The target was an antibiotic biosynthesis monooxygenase from Alphaproteobacteria.

Target sequence: MTVTPVNGACAYVWTYKVKPEQRAAFAEAYGPNGVWPEFFSQSPGYIRTDILADRDDPNRFSTIDYFANADARPALVAEQAEAFAAIDKRWEEATVEETFIGVFTVDSNA

Starting nanobody, numbered sequentially along the chain: EVQLVESGGGVVQPGGSLRLSCVASRIISKIEVVAWYRQTPGNQRDWLATINTNGSANYADSVKGRFTVSRDNAKNTVYLQMNSLRPEDTALYYCRDFLSPYWGQGTLVTVSS

In silico complex, binder last:
């Protein structure tokens, strides 16, 4: 089931370098049917998460989390901080590197 | 990446107060949603309080009524006012923006008679 983000939606972009032995589990947890999308789906503004595998480095991924507007993710994480922290702690040892790239607005008219 | 720096920790007697500060060390991005946590040796970090961009806040039951989180967006700073401190509040205190994967060094609060 796929919902296409509309013009003006917010995209949160992350990159990760994962430990080889954790790669498959990470990709499942951070992919569209994993624990993070399940957590994010508590927000009525959550749209979906895409996971992208680096073409040249099999242990490198990017995720894009789409929300309908700028307030949806902040409200969710503020209200559900304990649950967020629990997921974050469970998976912090799977990565060697994690970087927040930024928040982008979907621009379908460009 | 936003790196937040905690400060304001120290030694106080039971019943005392402290105000912790959480400030961005770089201006790469503005702080958004920030939470305070604390950690004792051998335990996981416990969530304490969260403040949204508009200043609305939520608190763990263990600190409601004693701790207040606030923000000064002009200074890119979040504060944790801790009142009526008890020995069990002794811990290393951390703040983190929900868009940051990094933890700071923390600031130590010791409550002892």
């Amino acid at each position: 089931m796929t919902v296409t983000p509309v013009n003006g939606a917010c995209a949160y972009v992350w990159t990760y370098k994962v430990k080889p032995e954790q790669r498959a589990a990470f990709a499942e947890a951070y992919g569209p049917n994993g624990v993070w999308p399940e957590f994010f789906s508590q927000s009525p503004g959550y749209i979906r998460t895409d996971i992208l595998a680096d073409r040249d480095d099999p242990n490198r991924f990017s995720t894009i989390d789409y929300f309908a507007n700028a307030d949806a993710r902040p409200a969710l994480v503020a209200e559900q901080a304990e649950a967020f922290a629990a997921i974050d702690k469970r998976w912090e040892e799977a990565t060697v590197e994690e970087t927040f790239i930024g928040v982008f607005t979907v621009d379908s008219n460009a | 990446e936003v790196q937040l720096v905690e400060s304001g920790g120290g030694v106080v007697q039971p019943g005392g107060s402290l105000r912790l500060s959480c400030v961005a060390s770089r201006i790469i991005s503005k702080i958004e949603v920030v939470a305070w946590y604390r950690q004792t040796p051998g335990n996981q970090r416990d969530w304490l309080a969260t403040i949204n961009t508009n200043g609305s806040a939520n608190y763990a039951d263990s600190v409601k009524g004693r701790f207040t989180v606030s923000r000064d967006n002009a200074k890119n700073t979040v504060y944790l006012q801790m009142n009526s401190l008890r020995p069990e509040d002794t811990a290393l205190y951390y703040c983190r923006d929900f868009l940051s994967p990094y933890w700071g060094q923390g600031t130590l609060v010791t409550v002892s008679s």

All structures and binding effects described here are computational predictions, and none was measured experimentally.

Trial 1 made the mutation L99Y in the binder's CDR3, and the predicted affinity trailed that of the running best, the starting design. L99 had rested against the target's strand residues Y12 and F100. Tyrosine kept both and reached V103 too, but binder residues V33, T50 and F98 lost their respective contacts with the helical V77, A78 and A81. New salt bridges from framework R45 and D46 to the target's E92 and K89 did not compensate. The larger ring may have shifted the binder on the helix.

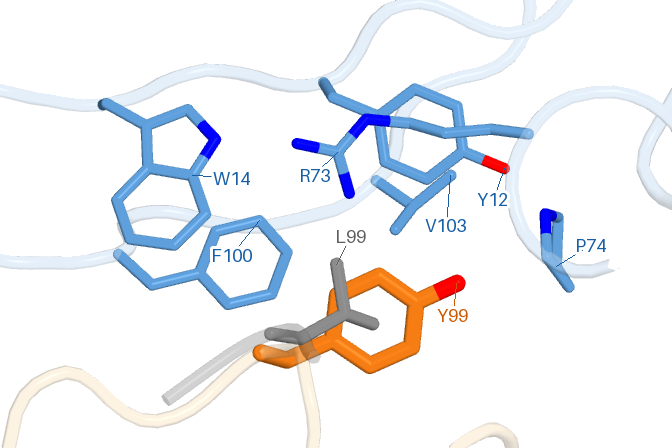
L99Y near target Y12, F100 and V103, with the old side chain gray, the new one orange and target residues blue. Throughout, dashed lines are the polar contacts of just the one model drawn; some don't hold up in repeat predictions, and the text doesn't count them.

Trial 2 introduced N52D in CDR2, which was expected to improve binding. Aspartate, similar in size to asparagine but negatively charged, touched the target's A78 just as before. The differences lay elsewhere: framework Q44 gained a hydrogen bond to the backbone of target K89, D46 formed a salt bridge with that lysine, and W47 met target A85. The binder's T50 lost A78, and its Y102 lost a hydrogen bond to the backbone of target E98. The benefit may therefore have been indirect. N52D was carried forward.

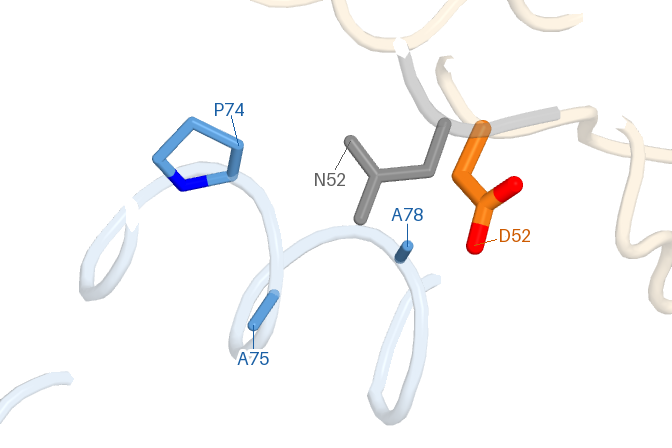
N52D beside target P74, A75 and A78.

In trial 3, L99F appeared to impair binding in the model. Leucine now touched the target's Y12, W14 and F100, and phenylalanine traded W14 for V103. The binder's neighboring F98 moved from A81 and F84 toward R73 and P74, while V33 lost target V77. Since this ring lacks tyrosine's hydroxyl, bulk or shape seemed the likelier problem with both aromatics.

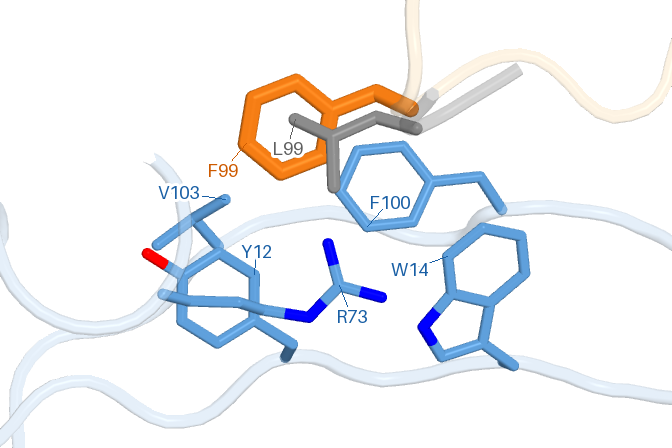
L99F among target Y12, W14, F100 and V103.

With P101K in CDR3, the binder of trial 4 was predicted to hold the target less firmly. Proline had lain against the target's E98 and T99. Lysine gave up T99, reached W14 and formed salt bridges with D88 and E98. Such pairs look attractive, but exposed charges already interact well with water, and they may not have repaid the loss of proline's restraint on the loop.

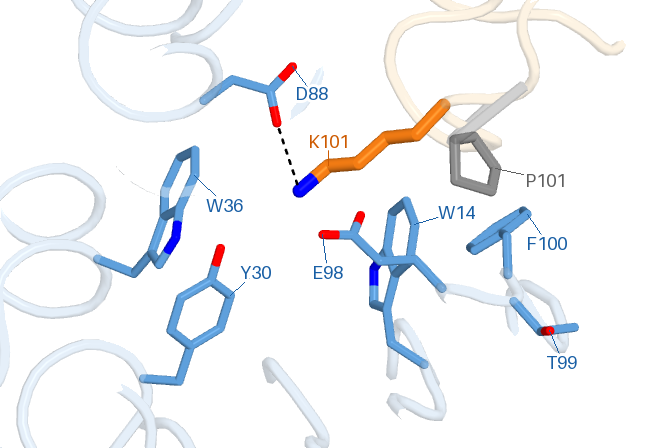
P101K with target W14, D88, E98 and T99.

Trial 5 carried Y102F, also in CDR3, and greatly underperformed the running best in predicted binding. Tyrosine had only grazed the target's E98 and T99, and phenylalanine made no lasting contact. The missing hydroxyl, which had possibly bonded to the backbone of E98 in the starting design, may still have mattered, but such faint contacts did not explain so large a loss.

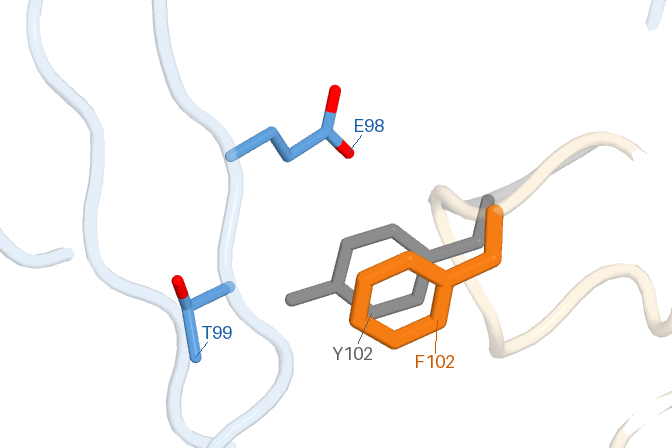
Y102F near target E98 and T99.

For the binder carrying N58S in CDR2 and R96K in CDR3, in trial 6, the computed association was strongly disfavored relative to the running best. N58 had hydrogen-bonded to the backbone of target A78, and R96 had formed a salt bridge with target D88. Both replacements were shorter and might have fallen short of those partners. However, the complex could not be modelled reliably, and neither mutation could be blamed individually.

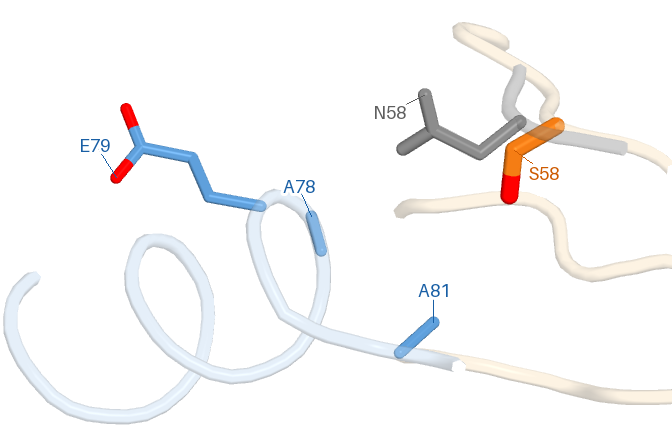
N58S near target A78, E79 and A81.

Trial 7 combined F98Y and P101D in CDR3, and the predicted affinity fell far below that of the running best. F98 had nestled among the target's V77, A81 and F84, with P101 against E98 and T99. No dependable arrangement emerged for the mutant. A hydroxyl in a hydrophobic patch could be costly, as could a carboxylate near the acidic E98, but the trial did not separate these possibilities.

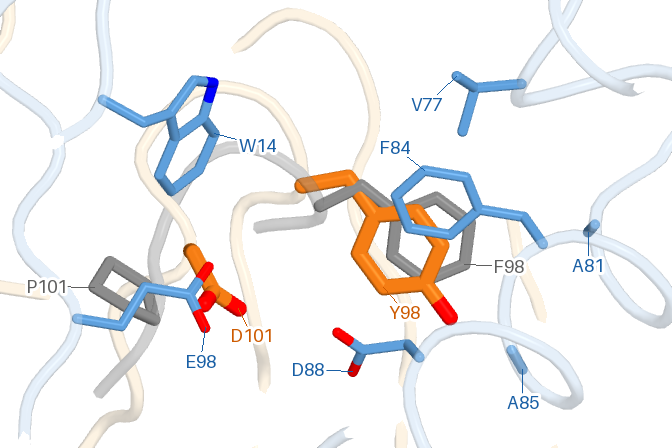
F98Y and P101D with target V77, A81, F84, D88 and E98.

In trial 8, L99R was expected to weaken binding. Arginine retained the target's F100 but lost Y12 and W14, and new backbone hydrogen bonds, from binder R45 to K89 and binder F98 to R73, did not make up the difference. A long, charged side chain probably fitted this aromatic surface less well than compact leucine.

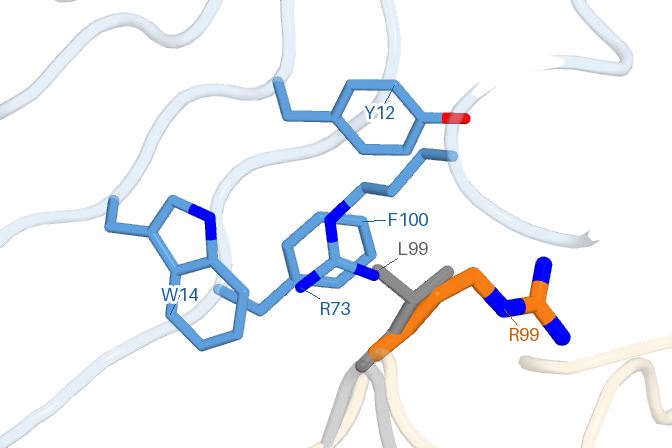
L99R near target Y12, W14 and F100.

In trial 9, N58K in CDR2 appeared to improve modelled binding. The hydrogen bond to the backbone of target A78 disappeared, and lysine lay against E79 instead. A positive charge beside that glutamate was plausibly helpful, although no salt bridge was seen. The old hydrogen bond was evidently replaceable, and N58K joined N52D in the running best.

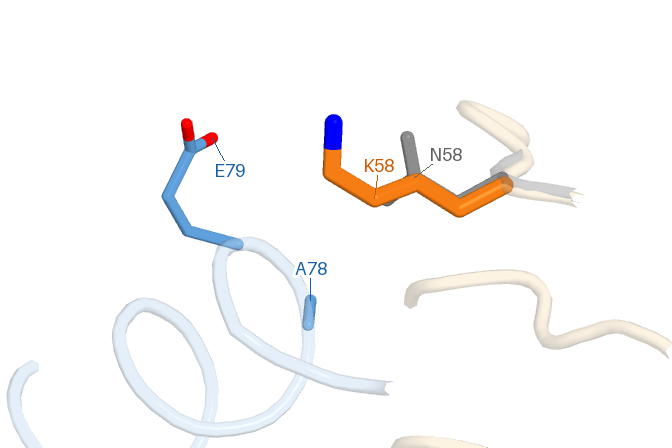
N58K beside target A78 and E79.

With D52E and L99E, the binder of trial 10 was predicted to hold the target less firmly. E52 still touched the target's A78, whereas E99 kept F100 but lost Y12 and W14. As with L99F, the binder's F98 slid from A81 and F84 toward R73 and P74, and V33 lost V77. The resemblance pointed toward position 99, though D52E was not tested alone.

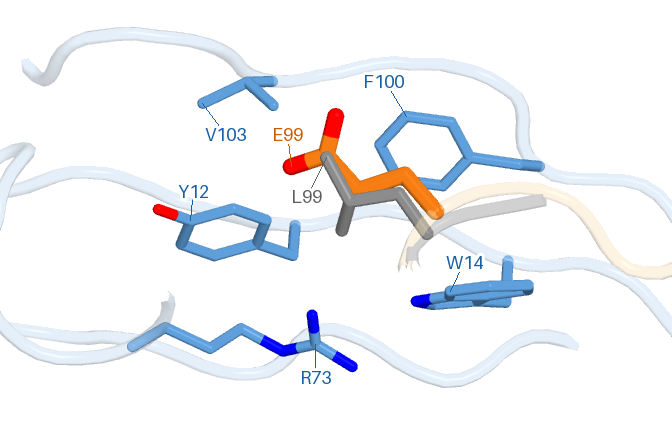
L99E near target Y12, W14 and F100.

Trial 11 paired I31P in CDR1 with A57S in CDR2, and this binder outperformed the running best in predicted binding. Neither position made sustained contact with the target before or after. Elsewhere, the binder's K58 gained a salt bridge with E79, while L99 lost W14. Proline might have stiffened its loop, or serine might have repositioned the adjacent lysine, but neither could be credited alone. Both were carried forward.

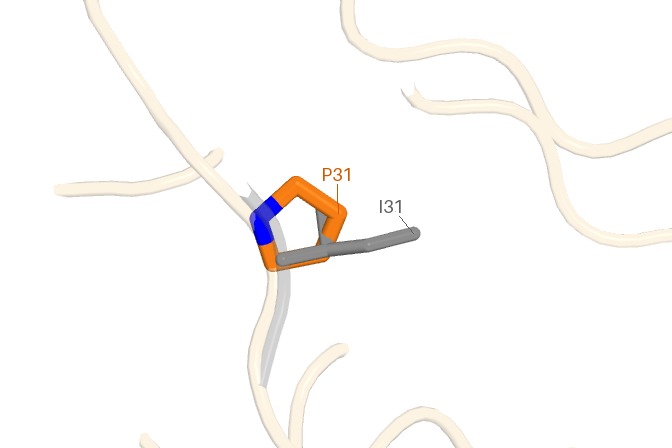
I31P, with no target residue close enough to be drawn.

For the binder carrying D52W in trial 12, the computed association was strongly disfavored relative to the running best. Aspartate had sat against the target's small A78, whereas tryptophan yielded no trustworthy model of the complex. There was probably too little room against the helix for its large indole ring.

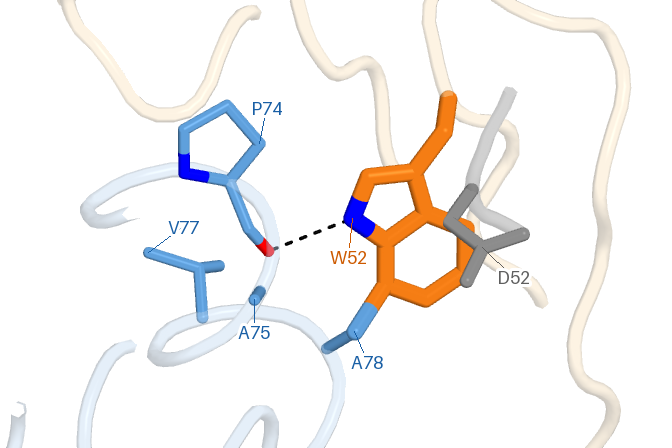
D52W by target P74, A75, V77 and A78.

In trial 13, the predicted affinity conferred by F98W roughly equaled that of the running best. Tryptophan preserved the contacts with the target's V77, A81 and F84 and added A85. Other gains and losses seemed to cancel: binder E32 reached P74 and K58 reached A81, while V33 lost P74 and P101 lost T99 and F100. The patch apparently tolerated a larger aromatic without rewarding it, and F98 was retained.

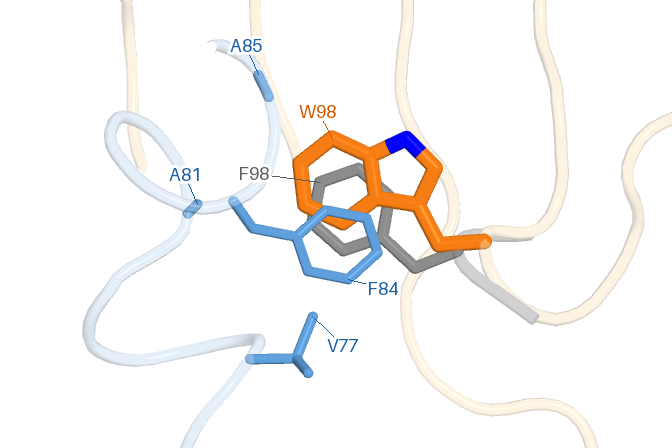
F98W against target V77, A81, F84 and A85.

In trial 14, T53L in CDR2 was expected to leave binding about as it was. Neither threonine nor leucine stayed in touch with the target, so the added hydrophobic surface presumably had nothing to cover. The mutation was not kept.

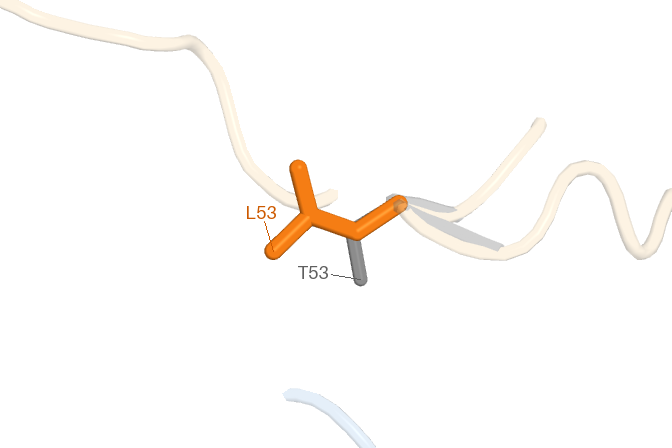
T53L, with no target residue near enough to be shown.

In trial 15, R96E and P101A together appeared to impair modelled binding severely. Reversing the charge at 96 removed the salt bridge with target D88, and alanine kept E98 but lost T99 and F100. Framework Q44 and D46 also let go of target K89, despite new backbone hydrogen bonds from CDR3 to R73 and W14. Repulsion from D88 was a plausible cause, but its share could not be separated from the loss of proline.

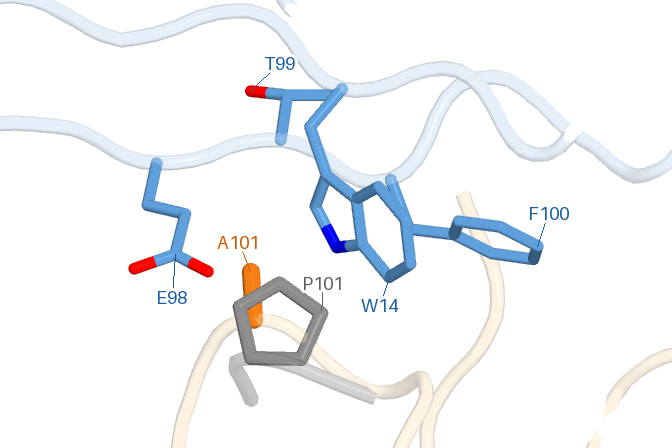
P101A near target W14, E98, T99 and F100.

With P101V, the binder of trial 16 was predicted to hold the target less firmly. Valine kept the target's E98 and T99 and exchanged F100 for W14, which the binder's L99 also regained. That even a small hydrophobic replacement fared worse suggested that proline's ring shape or backbone restraint mattered.

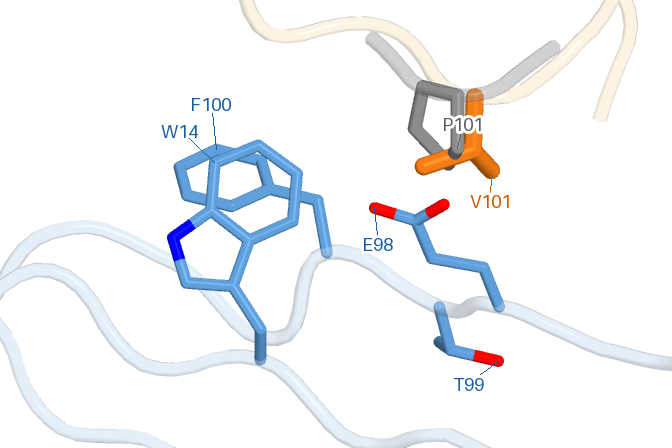
P101V with target W14, E98, T99 and F100.

The best design overall came from trial 11 and carried I31P, N52D, A57S and N58K. Its predicted binding was far better than that of the starting design, and its interface was modelled with confidence.

Final sequence: EVQLVESGGGVVQPGGSLRLSCVASRIISKPEVVAWYRQTPGNQRDWLATIDTNGSSKYADSVKGRFTVSRDNAKNTVYLQMNSLRPEDTALYYCRDFLSPYWGQGTLVTVSS

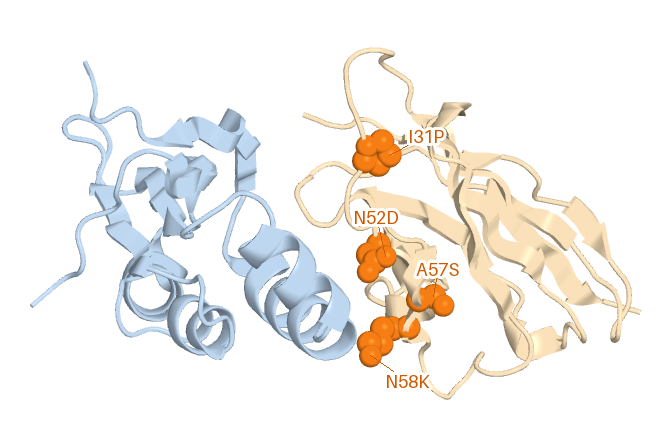
The final complex, with the target pale blue, the binder pale orange and side chains that differ from the start as orange spheres.

Taken together, the predictions favored hydrophobic coverage of the target's helical face, from P74 to A85, by binder V33, W47, T50 and an aromatic at 98, where phenylalanine and tryptophan served about equally. On the target's strands, they favored leucine at 99 against Y12 and F100, and proline at 101 against E98, T99 and F100. They also preferred the small aspartate at 52 beside A78, and tyrosine at 102 for reasons that remained unclear.

Around this core, the favored design matched the target's charges, pairing binder K58 with E79, R96 with D88, D46 with K89 and R45 with E92, while Q44 and W103 hydrogen-bonded to K89's backbone and to E92, respectively. Of these, only position 58 was varied alone, and R96 was changed only in double mutants, both of which fared far worse. The predictions argued against great bulk at 52, aromatic or charged residues at 99, replacing P101 and removing the hydroxyl of Y102. Extra contacts brought no predicted benefit when they came at the expense of that hydrophobic fit.